Reading a nanobody interface on archaeal RNase P protein component 2, one variant at a time

The target is Ribonuclease P protein component 2 from Archaea, possibly a single domain of it. It belongs to the enzyme that trims the leading end off precursor tRNAs.

Target sequence: MKNLLPSLRESNRYVAFELISNNKIDSKEVEKGLEKEILGFFGALELAKSSFKLINFKKDKGIIKVNRKYLSKLKAALTLTNNINNKKIMIKSLATSGILKKAKSRL

The binder is a nanobody, a single antibody domain that reaches its target mainly through three loops, CDR1, CDR2 and CDR3. Residues are numbered sequentially along each chain.

Starting nanobody: QVQLVESGGGLVQAGGSLRLSCAASGFTISNSDMHWYRQAPGKEREWVAAISSSGDRIHYADSVKGRFTISRDNAKNTVYLQMNSLKPEDTAVYYCNVLERVGYRVVAEYWGQGTQVTVSA

The two are predicted to dock like this:
Amino acid sequence: MKNLLPSLRESNRYVAFELISNNKIDSKEVEKGLEKEILGFFGALELAKSSFKLINFKKDKGIIKVNRKYLSKLKAALTLTNNINNKKIMIKSLATSGILKKAKSRL
Amino acid sequence: QVQLVESGGGLVQAGGSLRLSCAASGFTISNSDMHWYRQAPGKEREWVAAISSSGDRIHYADSVKGRFTISRDNAKNTVYLQMNSLKPEDTAVYYCNVLERVGYRVVAEYWGQGTQVTVSA
């Protein structure tokens, strides 16, 4: 059984966020639209390398997990996403943490 | 055939400025987000900045925020990176990049050849 060296271990970051819109948008539509926009920003290969995962998306708030090397690119994807299904939105970053529980506390 | 051609790199002293350009041909950038990346010797390529298709949304890597400004001129099919207050750690080959999408699907990824930026102490 091989153990990875500490310097090779994946280091995760958790971004708590809120989606803000003046228009009502269905929660399933928002979740699918957001994942679609992030995939389009990263491309499939880079997204796979990022260990991206959308966690706990409810009531227009959620948490995204990525490894730390992709944190800046993830924040760019959130900043540049300004519509879902032609409805204007804004994604507000609430907190970033290396610990999931800490990011969840900021929802 | 799609080409992205970076220019404007060179040798500059720390504290100096350079303006990079990325001219696209065979591809119209007006509907695409545009990106800058850089790769320092012996390092992985790192993302630097992005600008939305309309130019109204912009984001920078923390290491360059406040010193670099990305902009675009869709009429000239060109994206720019204004680099001010340059530091030796900014030494890298700089690349522009675009992902071509049809709907949500990425159908192609284009990179320029890169332009060398060298910042001397």
């Amino acid at each position: 059984m091989k153990n990875l060296l500490p310097s090779l271990r994946e280091s995760n970051r958790y971004v708590a966020f809120e989606l803000i819109s003046n228009n009502k948008i269905d929660s399933k539509e928002v979740e699918k639209g957001l994942e679609k926009e992030i995939l389009g920003f990263f491309g499939a290969l880079e997204l796979a390398k990022s260990s991206f995962k959308l966690i706990n998306f409810k009531k227009d708030k959620g948490i995204i997990k990525v490894n730390r090397k992709y944190l800046s690119k993830l924040k760019a994807a959130l900043t540049l996403t300004n519509n879902i299904n032609n409805k204007k939105i804004m994604i507000k970053s609430l907190a970033t943490s290396g610990i999931l529980k800490k990011a969840k506390s900021r929802l | 055939q799609v080409q992205l051609v970076e220019s404007g790199g060179g040798l500059v002293q720390a504290g100096g400025s350079l303006r990079l350009s990325c001219a696209a041909s065979g591809f119209t950038i007006s509907n695409s987000d545009m990106h800058w990346y850089r790769q320092a010797p012996g390092k992985e390529r790192e993302w630097v900045a992005a600008i939305s298709s309309s130019g109204d949304r912009i984001h920078y890597a923390d290491s360059v925020k406040g010193r670099f400004t990305i902009s675009r001129d869709n009429a000239k099919n060109t994206v720019y990176l204004q680099m001010n207050s340059l530091k030796p750690e900014d030494t890298a080959v700089y690349y522009c990049n675009v992902l071509e999408r049809v709907g949500y699907r990425v159908v192609a990824e284009y990179w320029g050849q890169g332009t060398q930026v060298t910042v001397s102490a």

The site combines helices and loops. Target residues Leu39, Phe41, Phe42 and Leu80 offer nonpolar surface, Gly40 and Gly43 offer surface without side chains, and charge comes from Lys36, Lys69, Lys73, Lys75, Glu37 and Glu46. In the starting model, binder CDR1 and CDR2 lie against Phe41, Leu80 and the Lys75 to Thr79 stretch, while CDR3 covers Gly40, Lys36 and Glu37. Framework residue Glu44 forms a salt bridge with target Lys69.

Structures and outcomes here are all computed by a prediction model; none has been tested in the laboratory. Each variant is compared with the incumbent, the best design so far.

What happens with aspartate 56 to threonine in CDR2 and arginine 101 to tyrosine in CDR3? Asp56 has no steady target contact. Arg101 forms a salt bridge with target Glu37 and lies against Gly40.

Prediction: the variant is far inferior by the score, and the incumbent stays. The model settles on no reliable placement, so there are no new contacts to read. One inference is that tyrosine, being uncharged, cannot replace arginine's pairing with Glu37, but the two substitutions are not separated.

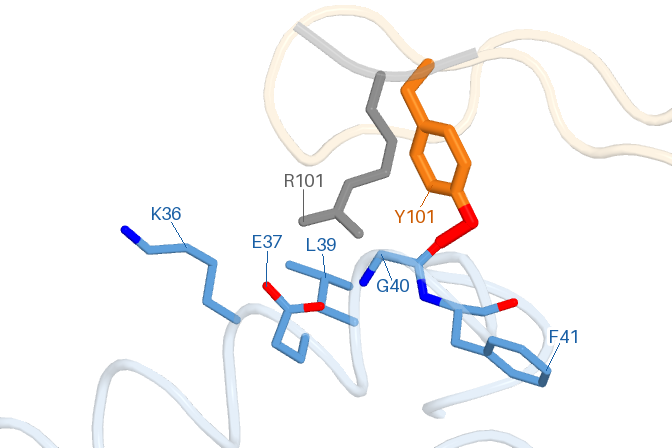
Arginine 101 to tyrosine, old side chain gray and new one orange, with target residues Lys36, Glu37, Leu39, Gly40 and Phe41 in blue. Dashes in these pictures mark polar contacts in a single prediction; the description keeps to bonds found in a majority of the models.

What does aspartate 33 to asparagine do in CDR1? Asp33 rests on target Leu80, a nonpolar neighbor for a charged side chain.

Prediction: the variant is computed to be far more favorable and becomes the incumbent. Asn33 still rests on Leu80, while His59 loses its contact with Thr79. The likely reason is charge: asparagine is nearly the same size as aspartate but does not place a negative charge beside a nonpolar residue.

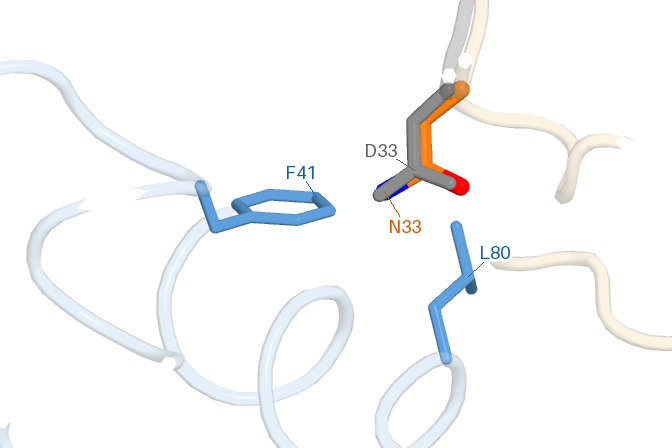
Aspartate 33 to asparagine, with target residues Phe41 and Leu80.

Does the site accept acids at two positions, asparagine 33 back to aspartate and tyrosine 104 to aspartate in CDR3? Asn33 touches Leu80, and Tyr104 lies along target Lys36 and Glu37.

Prediction: the pair is predicted to bind far worse, and the incumbent stays. Asp104 gains a salt bridge with Lys36, but Asp33 only grazes Phe41 and Leu80, and Arg57 loses a hydrogen bond to the backbone of Thr79. Perhaps the new salt bridge does not repay the charge returned to a nonpolar spot.

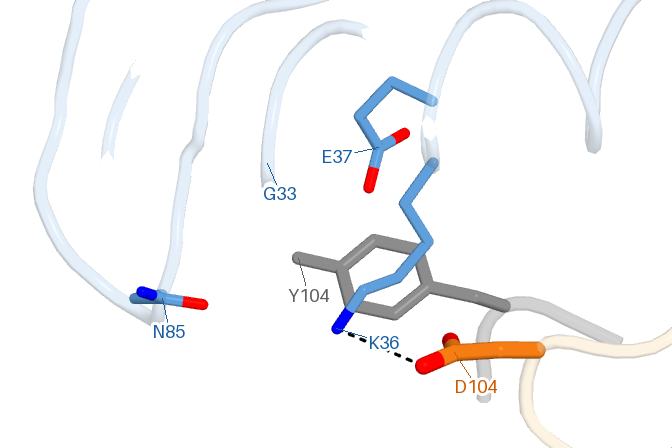
Tyrosine 104 to aspartate, with target residues Gly33, Lys36, Glu37 and Asn85.

Can tyrosine 104 to isoleucine, on its own, hold the CDR3 edge? The tyrosine touches Lys36 and Glu37.

Prediction: the variant scores about level with the incumbent, which stays. Ile104 keeps the contact with Lys36 and gives up the one with Glu37. An inference is that nonpolar contact with the lysine's long side chain is enough here, without an aromatic ring.

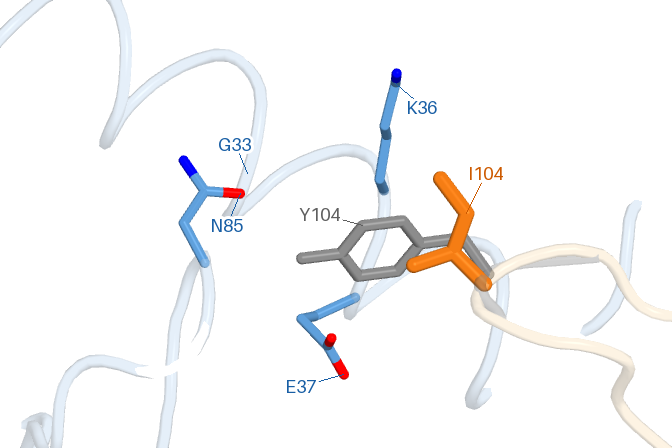
Tyrosine 104 to isoleucine, with target residues Gly33, Lys36, Glu37 and Asn85.

How much does side-chain shape matter in isoleucine 51 to leucine, in CDR2? Ile51 makes only glancing contact with Leu80.

Prediction: the variant is inferior by the score, and the incumbent stays. Leu51 makes the same glancing contact, while Asn33 loses its hold on Leu80. The two side chains are equally nonpolar and similar in size, and the contacts do not clearly explain the drop.

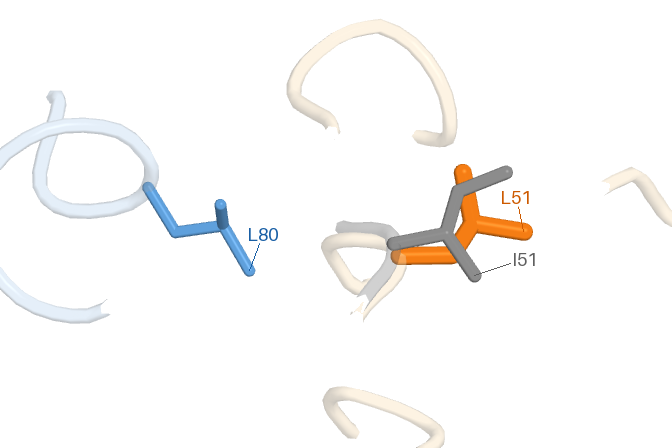
Isoleucine 51 to leucine, with target residue Leu80.

What if two CDR2 neighbors change together, isoleucine 58 to threonine and histidine 59 to tyrosine? Ile58 grazes Thr79 and Leu80, and His59 lies against Lys75 and Ala76.

Prediction: the pair is predicted to bind better and becomes the incumbent. Thr58 still only grazes its neighbors. Tyr59 keeps Lys75 and Ala76 and adds Thr79, though Asn33 loses Leu80. The larger aromatic side chain plausibly helps by covering more surface, but the substitutions were not tried apart.

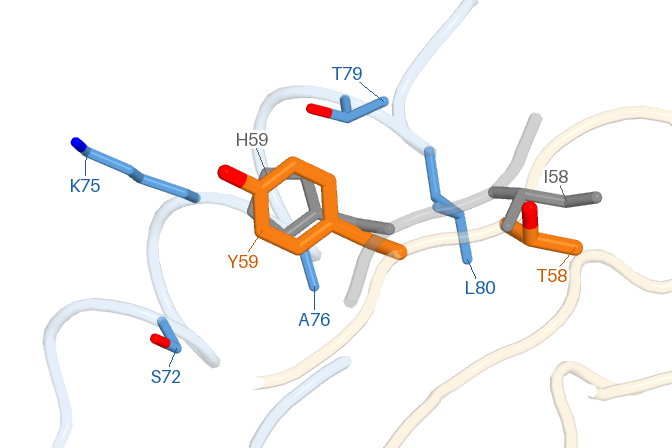
Histidine 59 to tyrosine and isoleucine 58 to threonine, with target residues Ser72, Lys75, Ala76, Thr79 and Leu80.

Is a large side chain needed at position 59? This variant pairs tyrosine 59 to alanine with serine 52 to threonine, both in CDR2. Tyr59 touches Lys75, Ala76 and Thr79, and Ser52 touches Leu80.

Prediction: the pair is computed to be far less favorable, and the incumbent stays. Thr52 keeps its contact with Leu80. Ala59 touches Ala76 and Leu80 but loses Lys75 and Thr79, and Leu99 lets go of Phe42. The simplest inference is that alanine is too small to cover what tyrosine covers.

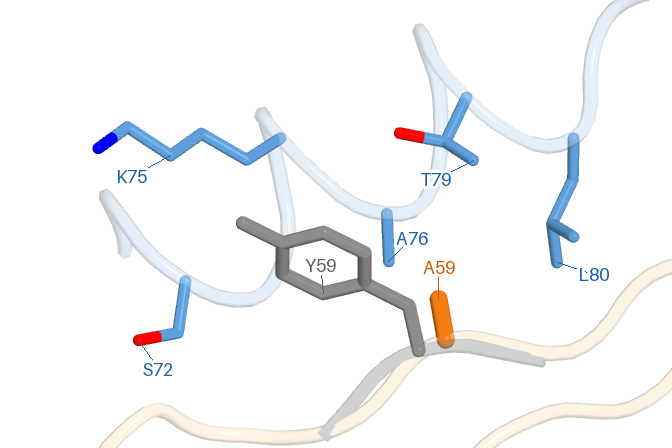
Tyrosine 59 to alanine, with target residues Ser72, Lys75, Ala76, Thr79 and Leu80.

What follows from threonine 58 to tyrosine in CDR2 with leucine 99 to valine in CDR3? Thr58 grazes Thr79 and Leu80, while Leu99 lies on Phe42.

Prediction: the variant is superior by the score and becomes the incumbent. Tyr58 still only grazes its neighbors. Val99 moves to Gly40 and Gly43, and His35 and Arg57 gain hydrogen bonds to the backbones of Phe41 and Leu80. Tyr37 also reaches Glu46, while Val106 leaves Gly40. Valine's smaller size may suit the glycine surface, though the pair shares the credit.

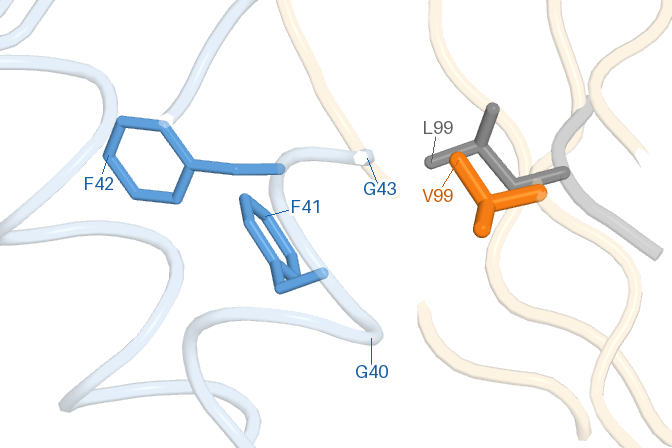
Leucine 99 to valine, with target residues Gly40, Phe41, Phe42 and Gly43.

Can CDR3 trade characters, with valine 99 to glutamine and glutamate 109 to valine? Val99 lies on Gly40 and Gly43. Glu109 touches Gly43 and hydrogen-bonds to the backbone of Ala44.

Prediction: the pair is predicted to bind far worse, and the incumbent stays. Gln99 gains a hydrogen bond to the backbone of Phe41, but Val109 has no steady contact. Elsewhere, the salt bridge from Glu44 to Lys69 and the His35 hydrogen bond disappear. Perhaps polar glutamine does not replace valine's nonpolar packing, but the pair leaves this unproven.

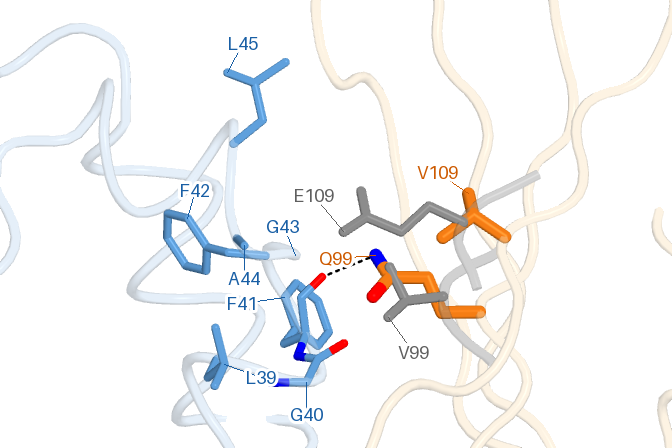
Valine 99 to glutamine and glutamate 109 to valine, with target residues Leu39, Gly40, Phe41, Phe42, Gly43, Ala44 and Leu45.

Is the charge on Arg101 essential, or will arginine 101 to glutamine do? The arginine pairs with Glu37 and lies against Gly40.

Prediction: the variant is nearly even with the incumbent, which stays. Gln101 keeps Gly40 and swaps the salt bridge for a hydrogen bond to the backbone of Lys36. Tyr104 shifts too, losing Glu37 and its hydrogen bond to the backbone of Asn85 while touching Lys32. The inference is that an uncharged polar side chain can offset the lost salt bridge.

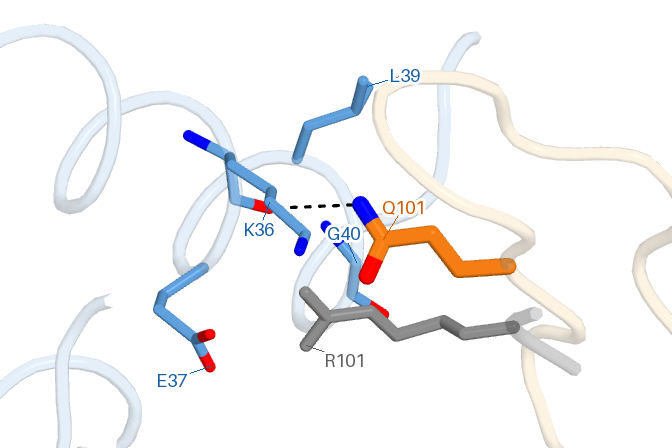
Arginine 101 to glutamine, with target residues Lys36, Glu37, Leu39 and Gly40.

What if position 101 turns nonpolar and position 51 gains a charge, through arginine 101 to leucine and isoleucine 51 to arginine? Arg101 holds Glu37 and Gly40, and Ile51 grazes Leu80.

Prediction: the pair is computed to be less favorable, and the incumbent stays. Leu101 keeps only Gly40, and Arg51 finds no steady contact. Asn33 does gain a hydrogen bond to the backbone of Gly40. Leucine's inability to form polar contacts with the target is a likely part of the loss, but Arg51 may share the blame.

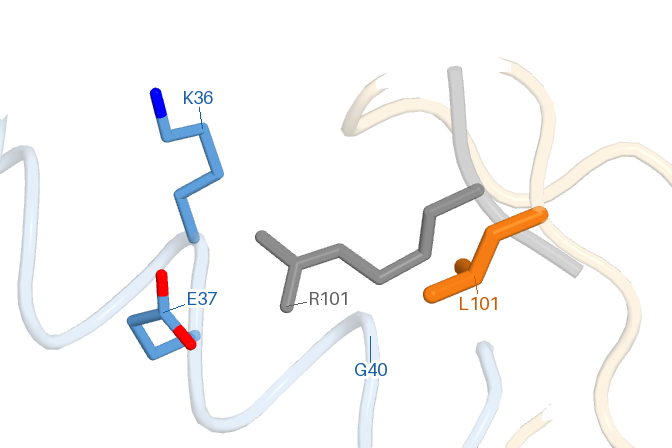
Arginine 101 to leucine, with target residues Lys36, Glu37 and Gly40.

How do alanine 50 to leucine in CDR2 and arginine 101 to tyrosine in CDR3 fare together? Ala50 sits against Phe41, and Arg101 has its salt bridge with Glu37 and its contact with Gly40.

Prediction: the variant is far inferior by the score, and the incumbent stays. The model again gives no trustworthy placement, so new contacts cannot be described. Leucine's extra bulk near Phe41 and the loss of arginine's charge are both plausible causes, and nothing here divides them.

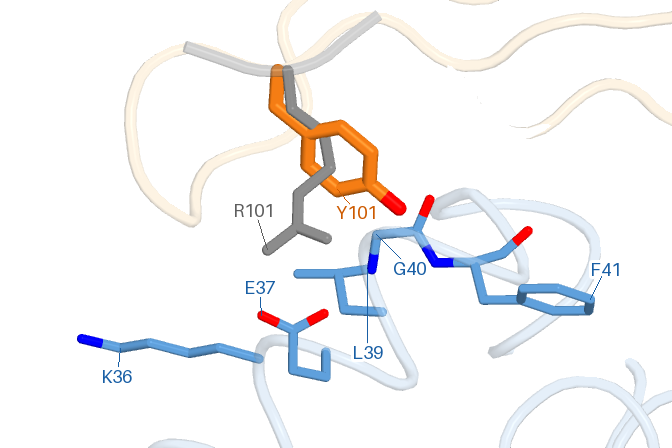
Arginine 101 to tyrosine, laid onto the earlier design's pose, with target residues Lys36, Glu37, Leu39, Gly40 and Phe41.

Does a shorter acid serve in CDR3, through glutamate 109 to aspartate? Glu109 touches Gly43 and hydrogen-bonds to the backbone of Ala44.

Prediction: there is almost no difference by the score, and the incumbent stays. Asp109 keeps the charge but makes no steady contact, probably because its side chain is shorter. The modelled contacts of Glu109 therefore seem to add little by themselves.

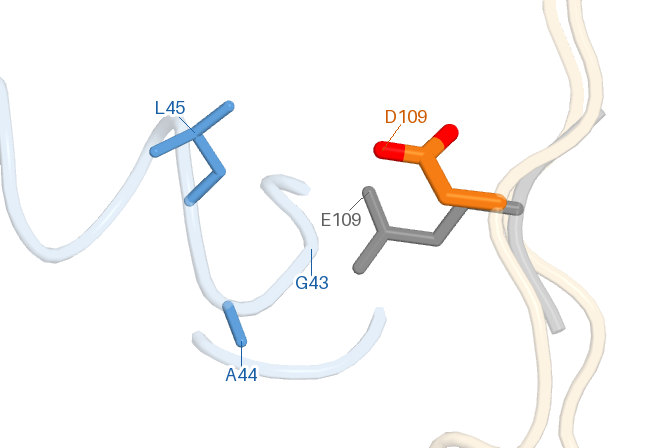
Glutamate 109 to aspartate, with target residues Gly43, Ala44 and Leu45.

Are both tyrosines needed, or can tyrosine 58 go back to threonine while tyrosine 104 becomes histidine? Tyr58 grazes Thr79 and Leu80. Tyr104 touches Lys36, Glu37 and Asn85, with hydrogen bonds to Asn85's side chain and backbone.

Prediction: the pair comes out roughly equal to the incumbent, which stays. Thr58 grazes Leu80 alone, and His104 keeps only Lys36. The contacts lost around Asn85 appear to carry little weight, unless one substitution hides the cost of the other.

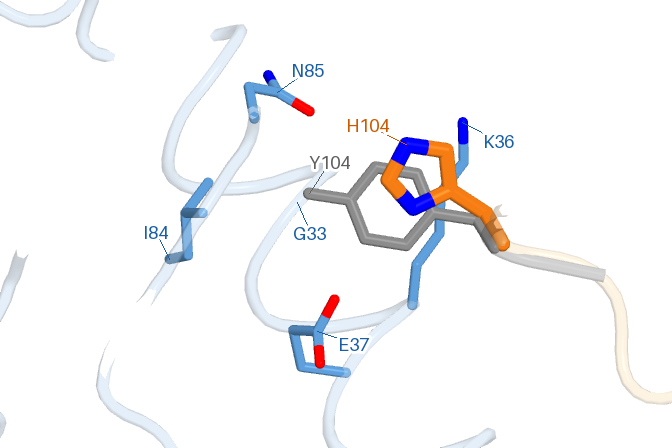
Tyrosine 104 to histidine, with target residues Gly33, Lys36, Glu37, Ile84 and Asn85.

Might an acid at position 59 suit a site with Lys75 nearby? This variant joins tyrosine 59 to glutamate with isoleucine 51 to phenylalanine. Tyr59 touches Lys75, Ala76 and Thr79, and Ile51 grazes Leu80.

Prediction: the pair is predicted to bind far worse, and the incumbent stays. Glu59 forms no salt bridge with Lys75; it lies on Ala76, Thr79 and Leu80, and Phe51 has no steady contact. A charge set against mostly nonpolar surface is a likely problem, with Phe51 a possible contributor.

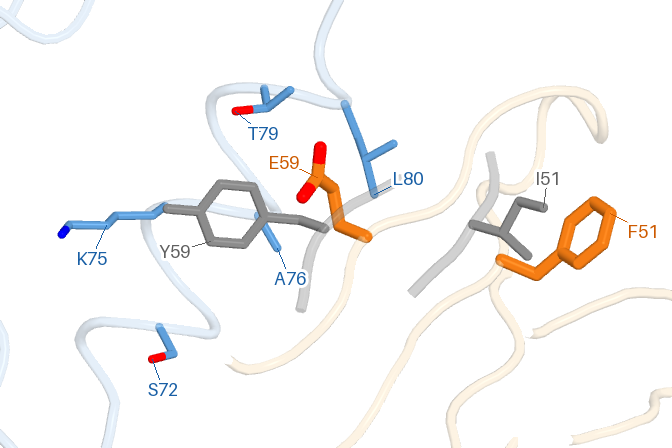
Tyrosine 59 to glutamate and isoleucine 51 to phenylalanine, with target residues Ser72, Lys75, Ala76, Thr79 and Leu80.

Would a nonpolar side chain do better there, with tyrosine 59 to isoleucine alongside tyrosine 104 to threonine? Tyr59 covers Lys75, Ala76 and Thr79, and Tyr104 holds Lys36, Glu37 and Asn85.

Prediction: the pair is computed to be far less favorable, and the incumbent stays. Ile59 touches Ala76, Thr79 and Leu80 but loses Lys75, and Thr104 keeps only Lys36. Isoleucine lacks tyrosine's aromatic ring and hydroxyl, which may be why it falls short, though Thr104 could add to the loss.

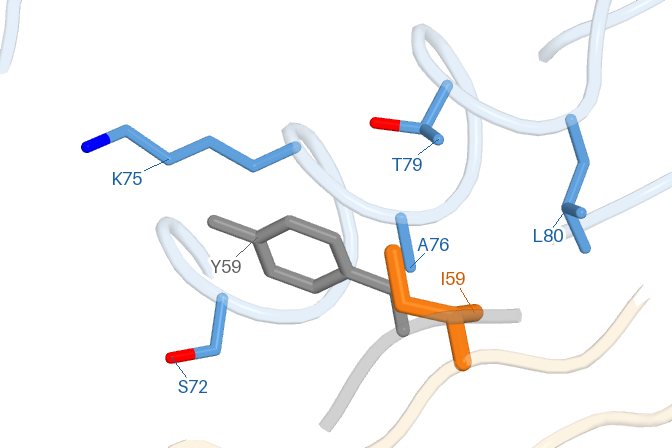
Tyrosine 59 to isoleucine, with target residues Ser72, Lys75, Ala76, Thr79 and Leu80.

The overall best is therefore the incumbent carrying Asn33, Tyr58, Tyr59 and Val99, computed to be far superior to the starting nanobody.

Final nanobody: QVQLVESGGGLVQAGGSLRLSCAASGFTISNSNMHWYRQAPGKEREWVAAISSSGDRYYYADSVKGRFTISRDNAKNTVYLQMNSLKPEDTAVYYCNVVERVGYRVVAEYWGQGTQVTVSA

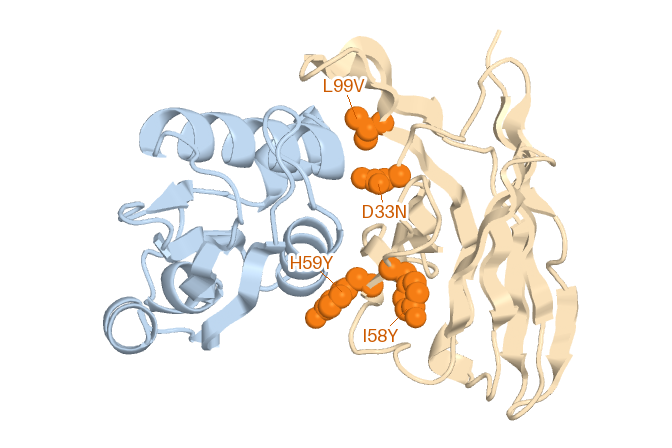
The whole final complex, target pale blue and binder pale orange, with the side chains that differ from the start as orange spheres.

What does this target want from a binder? At position 33, facing Phe41 and Leu80, the predictions favor a neutral polar asparagine over aspartate, the clearest lesson because that substitution was tried alone. At position 59, they favor a large aromatic, tyrosine, across Lys75, Ala76 and Thr79; alanine, glutamate and isoleucine all sit in far weaker variants, though each had a partner. At position 99, compact nonpolar valine suits Gly40 and Gly43, while glutamine is doubtful. Position 101, near Glu37 and Lys36, favors arginine or glutamine, and leucine and tyrosine appear only in losing pairs. Position 51 is best left as isoleucine, since even leucine alone costs something. Small Ala50 against Phe41 is also worth keeping, though its one replacement was tested in company. Positions 58 and 104 look more forgiving, as does 109 if it stays acidic. Above all, the predictions advise against placing a negative charge on the nonpolar surface around Leu80, and against counting a new contact as a gain when others are lost.